User: The target is the zinc-finger of a bacterial IS204/IS1001/IS1096/IS1165 transposase, possibly just one domain of the protein.

Target sequence: MNSRDIISLGLGLEAPWEIKGQILDTEKVPYELRLTIKADRGAKYPCPVCGAMCKARDFKVKTWRHLNFFQHHCYITAPVPRIRCEHHGVKQITVPWASKGSKFTLLFEQAAMVLVRDKPVLTAARILEMKDKRLWPTTRERRRMWSRWSPICPEPSSPA

The starting design is a 63-residue minibinder: GLKDLSDEELDRRLEEYRRKFGPIYARAIKKLVRMYREGRISAEEHDRAHLMFHRYVKGFLAQ

Computed backbone of the complex, before any changes:
């Protein structure tokens, strides 16, 4: 298994999704590892409401910040399908590696949540290297991220 | 290691991983064991991939 296989494991990639391209941008500091994910041509996707398997109507290209790979910042880019469900209309599918509307992969969000259980938020942000203002989540984005992971956040040790 | 545990023991270890490192980490480890048990990867490939994935994720958590 190679680096692509380790990243694929962390993204939860299953058919029809595959890593199709990899570029290391050495003109950034730190370097950026950019991965492109695509699905097989003609793949069908489940309607997010009812699960009916549908072909893509179109795609919207999206990019997510992923967990750093060693010292490199890592970004994932993929065409996200919209399907036409017979009963529910046009819907964007949910990809295996990210929640709808998030700028971060699930693995990145999980790492952030685990870190803040035991560390101050600023320390967690430093470890994940989220100090770039362009990449720092807005207050709304942080609230969405925390609400998604609240079941794994530490509970108060005892209310009594 | 993990790849050789009974289903019950594996489930206990995966629950520990979920609590320590989160559900995405545990899902990844479960998939890796499944790939070995289905013959898709060798024992050596499984053990190396587990070590590499653990270092990849834990490297942030240990700082």
């Amino acid at each position: 298994m190679n680096s692509r296989d380790i990243i694929s494991l962390g993204l939860g990639l299953e058919a029809p999704w595959e890593i199709k391209g990899q570029i290391l941008d050495t003109e950034k500091v730190p370097y950026e590892l950019r991965l492109t994910i695509k699905a097989d041509r003609g793949a069908k996707y489940p309607c997010p409401v009812c699960g009916a398997m549908c072909k893509a109507r179109d795609f919207k290209v999206k990019t997510w910040r992923h967990l750093n790979f060693f010292q490199h910042h890592c970004y994932i880019t993929a065409p996200v399908p919209r399907i036409r469900c017979e009963h529910h209309g046009v819907k964007q599918i949910t990809v295996p590696w990210a929640s709808k509307g998030s700028k971060f992969t699930l693995l990145f969000e999980q790492a952030a949540m685990v870190l803040v259980r035991d560390k101050p938020v600023l320390t967690a942000a430093r470890i994940l290297e989220m100090k770039d203002k362009r990449l720092w989540p807005t207050t709304r984005e942080r609230r969405r991220m925390w609400s998604r992971w609240s079941p794994i956040c530490p509970e108060p040790s005892s209310p009594a | 290691g993990l790849k050789d545990l009974s289903d019950e023991e594996l489930d206990r270890r995966l629950e520990e991983y979920r609590r320590k490192f989160g559900p995405i980490y545990a899902r990844a480890i479960k998939k890796l064991v499944r790939m070995y048990r289905e013959g898709r990867i060798s024992a050596e490939e499984h053990d190396r991939a587990h070590l590499m994935f653990h270092r990849y994720v834990k490297g942030f958590l240990a700082q």

Where does it sit?

Advisor: Mainly its second and third helices cover a largely hydrophobic site, including the target's Ile6, Leu9, Leu67, Phe69, Leu107 and Leu115, alongside polar Glu14, Gln110 and Arg117. Every structure and binding effect here is computed rather than measured.

User: What does swapping the binder's isoleucine 29 to methionine do? It sits in helix 2 without steady target contact.

Advisor: Predicted binding is essentially unchanged, so the starting design remains the running best. Met29 only grazes the target's Leu9, probably too lightly to matter.

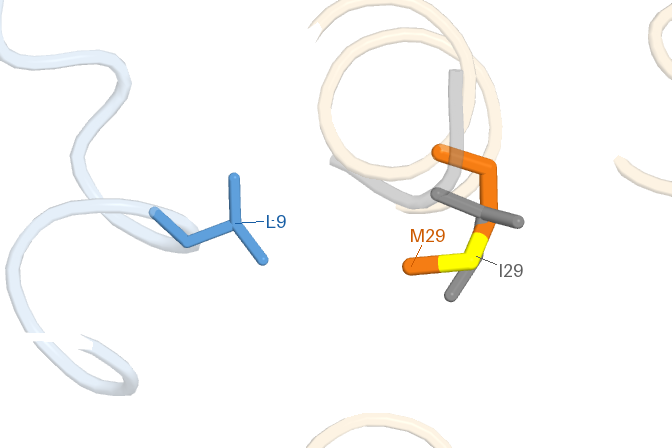
Isoleucine 29 to methionine near the target's Leu9, with the old side chain gray, the new one orange and target residues blue. Throughout, dashed lines are the polar contacts of just the one model drawn; the text counts only contacts that most of the models share.

User: And alanine 28 to lysine? The alanine rests against the target's Leu9.

Advisor: The modelled interface deteriorates sharply, and no reliable binding arrangement emerges. A long, charged side chain probably cannot fit this close, nonpolar contact.

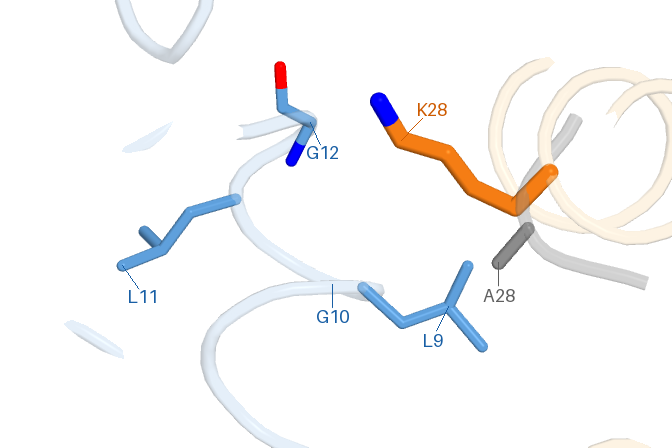
Alanine 28 to lysine, with the target's Leu9, Gly10, Leu11 and Gly12.

User: What about lysine 20 to asparagine with methionine 35 to asparagine? In helix 1, Lys20's backbone hydrogen-bonds to the target's Arg117; Met35 has no lasting contact.

Advisor: Predicted binding is reduced. Asn20 keeps the bond and Asn35 stays clear of the target, but the binder's Arg19 loses its own backbone bond to Arg117. Asparagine suits helices poorly, so either swap might be responsible.

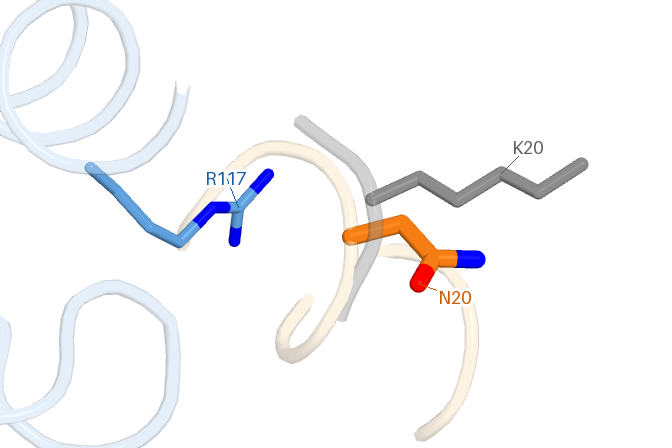
Lysine 20 to asparagine, with the target's Arg117.

User: How does leucine 32 to tyrosine fare? The leucine touches the target's Met1.

Advisor: The modelled interface deteriorates. Tyr32 lies against the target's Leu9 instead, and the binder's Tyr25 loses its backbone bond to the target's Gln110. The bulkier ring may nudge helix 2 out of position.

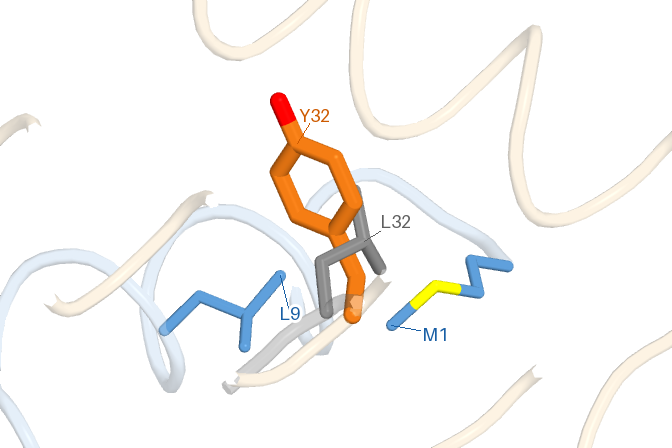
Leucine 32 to tyrosine, with the target's Met1 and Leu9.

User: Suppose a mutant combines alanine 28 to phenylalanine with tyrosine 56 to glutamate. Ala28 meets the target's Leu9; Tyr56, in helix 3, contacts Ile6, Leu67 and Phe69 and hydrogen-bonds to His66 and Leu67's backbone.

Advisor: Predicted binding is greatly reduced, with no dependable placement of the binder. Crowding at 28 and a charge among hydrophobic neighbours at 56 are both plausible causes.

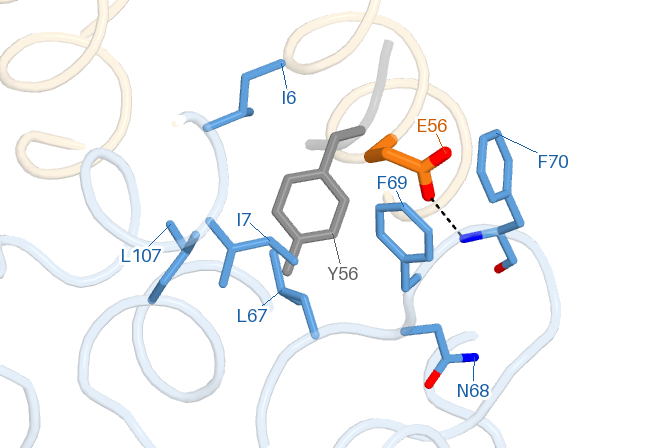
Tyrosine 56 to glutamate, with target residues including Ile6, Leu67 and Phe69.

User: What happens with alanine 49 to aspartate, where helix 3 touches the target's Met1?

Advisor: Predicted binding is about the same, and the swap is not kept. Asp49 still touches Met1, though the binder's Met52 leaves the target's Ile6. This spot may be exposed enough to tolerate charge.

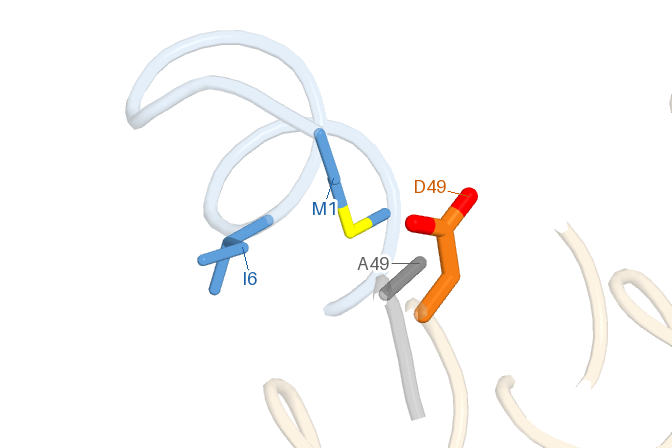
Alanine 49 to aspartate, with the target's Met1 and Ile6.

User: How about lysine 20 to glutamine with glycine 59 to glutamate? Lys20 has its backbone bond to the target's Arg117, while Gly59 makes no steady contact.

Advisor: The modelled interface improves, making this mutant the running best. Gln20 retains the bond and Glu59 reaches the target's Phe70. The binder's Phe60 and Leu61 gain contact with the target's Ala111, and Leu61's backbone bonds to Lys119, although contacts with Trp149 go. Replacing glycine may steady helix 3, and removing lysine may ease repulsion from Arg117, but their contributions cannot be separated.

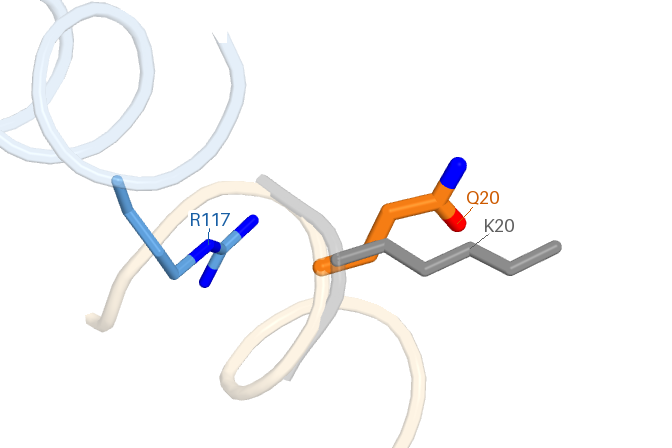
Lysine 20 to glutamine, with the target's Arg117.

User: From there, what of phenylalanine 60 to methionine? The ring nestles among the target's Leu67, Asn68, Phe108, Ala111, Leu115 and Leu128.

Advisor: This swap reduces predicted binding. Met60 holds on to Leu67, Asn68 and Leu128 but misses Phe108, Ala111 and Leu115. A slender, flexible chain seems to fill the pocket less well than a ring.

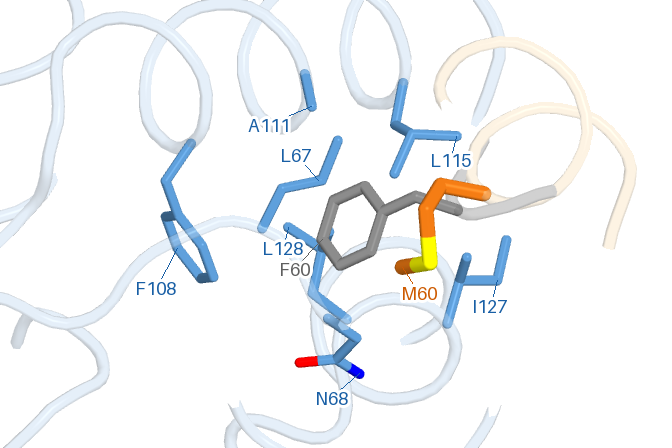
Phenylalanine 60 to methionine, with target residues including Leu67, Phe108, Ala111 and Leu115.

User: And arginine 55 to isoleucine with tyrosine 56 to histidine? Arg55 leans on the target's Phe70; Tyr56 contacts Ile6, Leu67 and Phe69 and hydrogen-bonds to His66.

Advisor: The modelled interface deteriorates badly. Ile55 has no stable target contact. His56 keeps Leu67 and Phe69 and bonds to Asn68's backbone, but loses Ile6 and His66. Both replacements may be too short for their predecessors' partners.

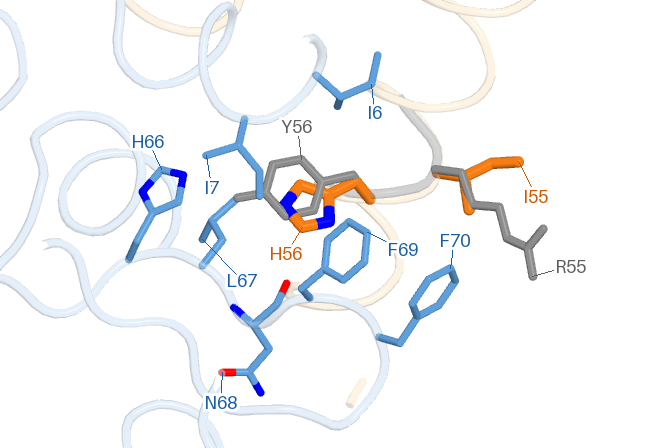
Arginine 55 to isoleucine and tyrosine 56 to histidine, with target residues including Ile6, His66, Leu67 and Phe70.

User: What comes of isoleucine 24 to tyrosine with alanine 28 to proline? In helix 2, Ile24 touches the target's Leu106, Leu107 and Gln110, and Ala28 touches Leu9.

Advisor: Predicted binding is reduced. Tyr24 keeps both leucines and forms a backbone bond to Gln110, and Pro28 still meets Leu9, but the binder's Phe53 loses Leu9. Proline may distort the helix, or tyrosine may crowd it.

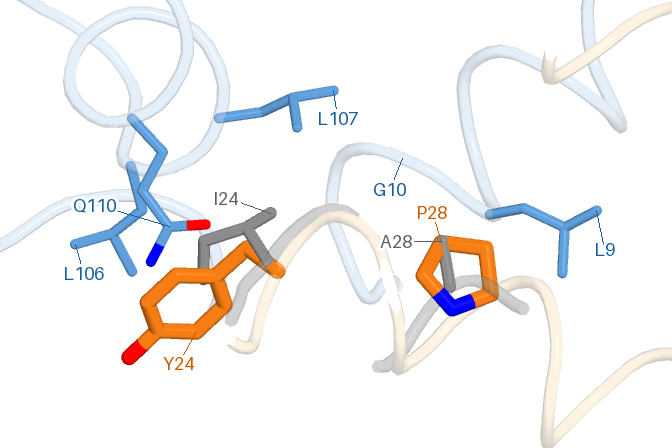
Isoleucine 24 to tyrosine and alanine 28 to proline, with target residues including Leu9, Leu106, Leu107 and Gln110.

User: What about isoleucine 24 to alanine, at that same contact with Leu106, Leu107 and Gln110?

Advisor: Predicted binding is improved, and this mutant becomes the running best. Ala24 still touches both leucines, and its backbone bonds to Gln110. The binder's Arg27 gains a hydrogen bond to the backbone of the target's Leu11, while Glu59 leaves Phe70. A smaller side chain probably lets helix 2 settle more snugly.

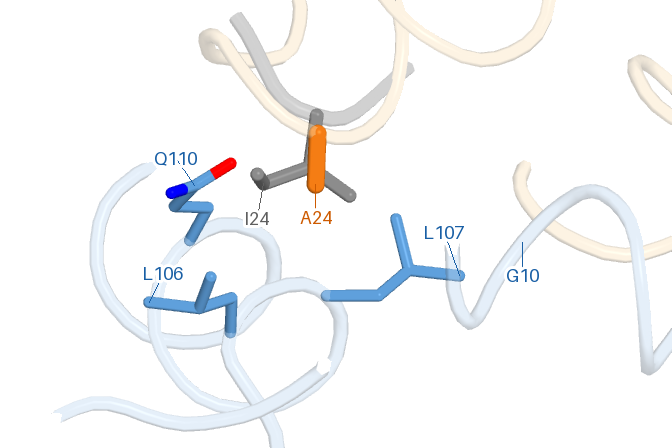
Isoleucine 24 to alanine, with the target's Gly10, Leu106, Leu107 and Gln110.

User: How does lysine 31 to arginine with phenylalanine 53 to leucine do? Lys31 touches the target's Leu9, bonds to Leu13's backbone and salt-bridges Glu14. Phe53 covers Ile6, Leu9, Gly10 and Leu107.

Advisor: There is a large reduction in predicted binding. Arg31 preserves lysine's contacts and adds a bond to Gly12's backbone, whereas Leu53 retains only Ile6. The lost hydrophobic packing looks the likelier cause, though the swaps come together.

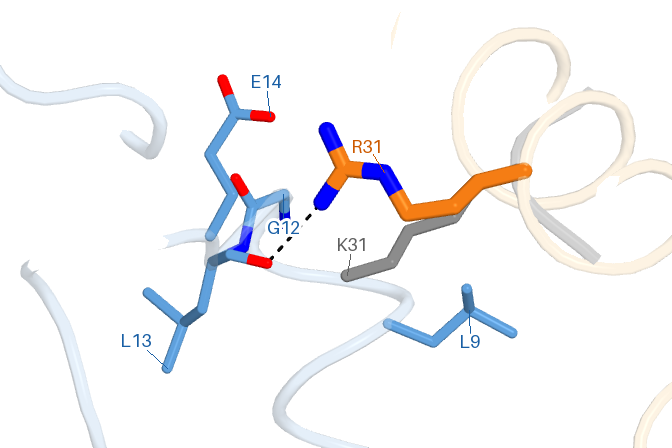
Lysine 31 to arginine, with the target's Leu9, Gly12, Leu13 and Glu14.

User: And phenylalanine 53 to methionine alone, on that same patch?

Advisor: The modelled interface deteriorates. Met53 reaches the target's Ile6 and Leu9 but not Gly10 or Leu107, and the binder's Tyr56 loses Ile6. Spanning these two target helices apparently takes a broad ring.

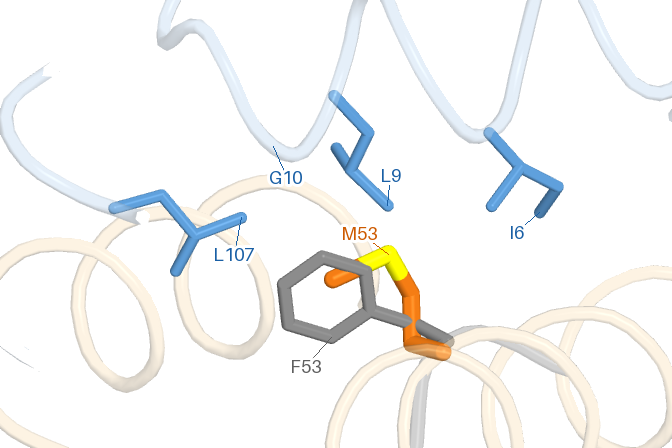
Phenylalanine 53 to methionine, with the target's Ile6, Leu9, Gly10 and Leu107.

User: What about phenylalanine 60 to leucine with leucine 61 to glutamate? Phe60 now contacts the target's Leu67, Asn68, Phe108 and Ala111; Leu61 contacts Ala111, Val114 and Leu115.

Advisor: Predicted binding is drastically reduced, and the binder's position becomes uncertain. Leucine may underfill the pocket, while glutamate would put a charge against a nonpolar surface.

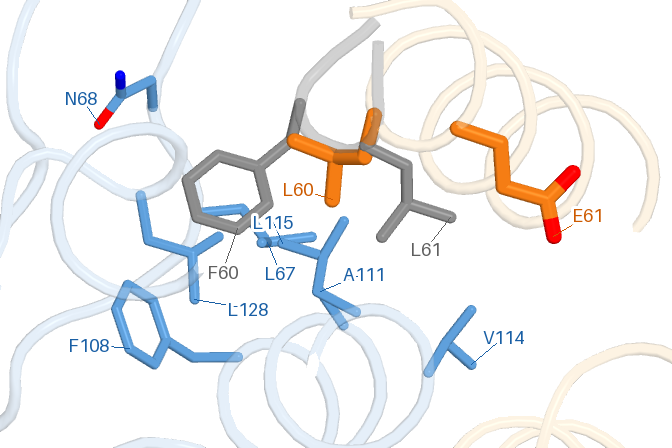
Phenylalanine 60 to leucine and leucine 61 to glutamate, with target residues including Phe108, Ala111, Val114 and Leu115.

User: And phenylalanine 53 to threonine with phenylalanine 60 to tyrosine? Those rings occupy the target's Ile6 patch and Phe108 pocket, respectively.

Advisor: The modelled interface deteriorates severely, leaving no trustworthy arrangement to inspect. Threonine is probably too small for the patch, and tyrosine's hydroxyl may be costly to bury; neither is tested alone.

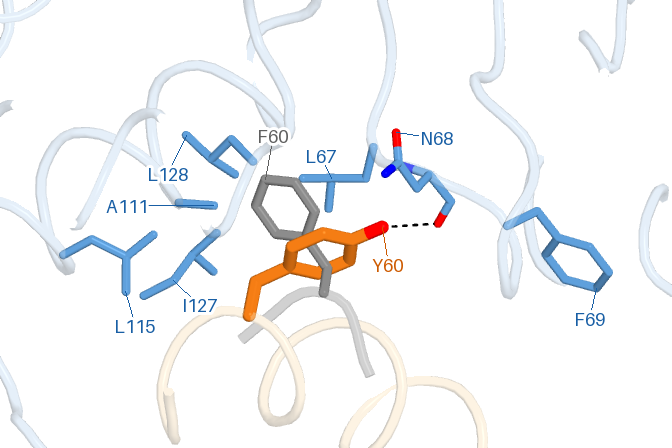
Phenylalanine 60 to tyrosine, with target residues including Leu67, Ala111 and Leu115.

User: What does glutamine 63 to lysine do? This terminal residue touches the target's Ile127, and its backbone bonds to Arg126.

Advisor: It reduces predicted binding. Lys63 keeps neither contact, perhaps because its positive charge is unwelcome near Arg126.

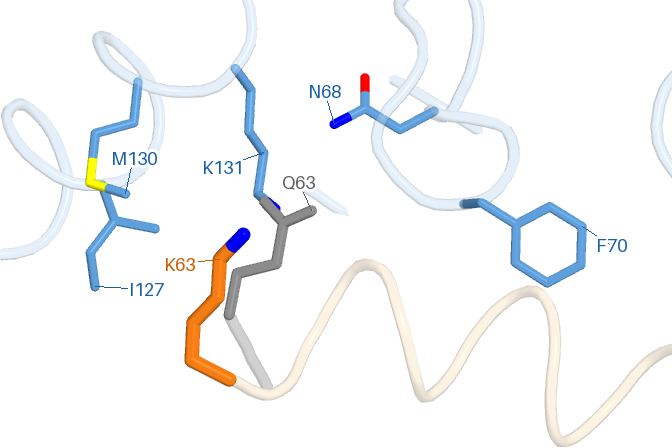
Glutamine 63 to lysine, with target residues including Ile127 and Lys131.

User: How does phenylalanine 60 to methionine fare with Ala24 in place? The ring touches the target's Leu67, Asn68, Phe108 and Ala111.

Advisor: Again, predicted binding is reduced. Met60 contacts only Asn68 and Leu128, and the binder's Gln63 loses its bond to the target's Arg126. The pocket appears to prefer phenylalanine in both backgrounds.

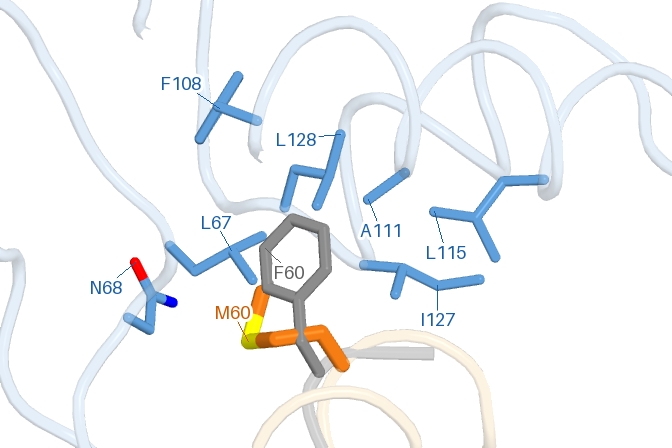
Phenylalanine 60 to methionine, with target residues including Asn68, Phe108, Ala111 and Leu128.

User: And alanine 24 to valine with leucine 61 to glycine? Ala24 meets the target's Leu106, Leu107 and Gln110; Leu61 covers Ala111, Val114 and Leu115.

Advisor: The modelled interface deteriorates greatly. Val24 keeps alanine's partners, but the binder's Arg27 loses its bond to the target's Leu11, and Gly61 merely brushes Leu115. Removing leucine's hydrophobic bulk probably hurts, and the larger valine may contribute.

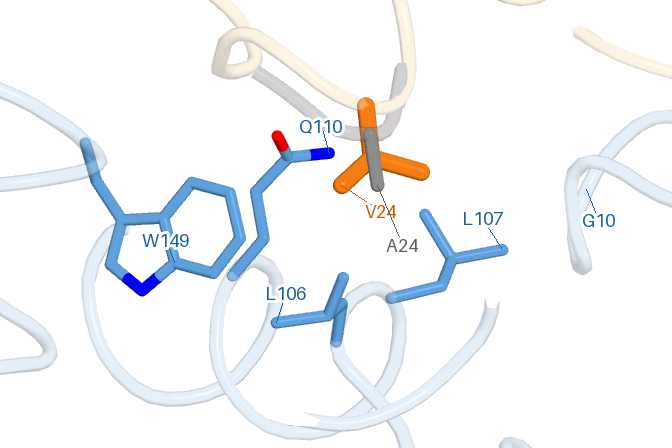
Alanine 24 to valine, with target residues including Leu106, Leu107 and Gln110.

User: Which design is best overall?

Advisor: The one carrying lysine 20 to glutamine, isoleucine 24 to alanine and glycine 59 to glutamate. Its predicted binding is greatly improved over the start, with a confidently modelled interface.

Its sequence is: GLKDLSDEELDRRLEEYRRQFGPAYARAIKKLVRMYREGRISAEEHDRAHLMFHRYVKEFLAQ

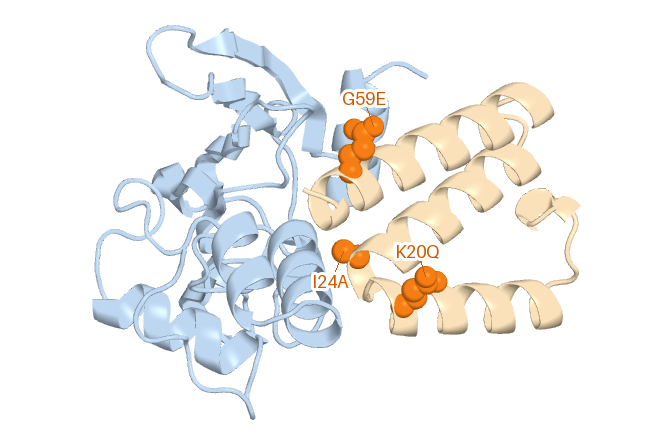
The final complex, with the target pale blue, the binder pale orange and side chains differing from the start as orange spheres.

User: So what does this target want from a binder?

Advisor: The predictions favor large hydrophobic side chains along helix 3: Phe53 over the target's Ile6, Leu9, Gly10 and Leu107, and Phe60 against Leu67, Phe108 and Ala111. Tyr56 and Leu61 also look important, though they only change in double mutants. On helix 2, they favor small alanines at 24 and 28, facing the target's Leu106, Leu107 and Leu9.

Around this core, the best model has the binder's Lys31 and Arg34 pairing with the target's Glu14, backbone bonds from positions 19 and 20 to Arg117, and neutral Gln63 beside Arg126 and Ile127. Positions 29 and 49 tolerate the swaps tried. The predictions argue against lysine at 28 or 63, tyrosine at 32, and shrinking or charging the hydrophobic anchors of helix 3.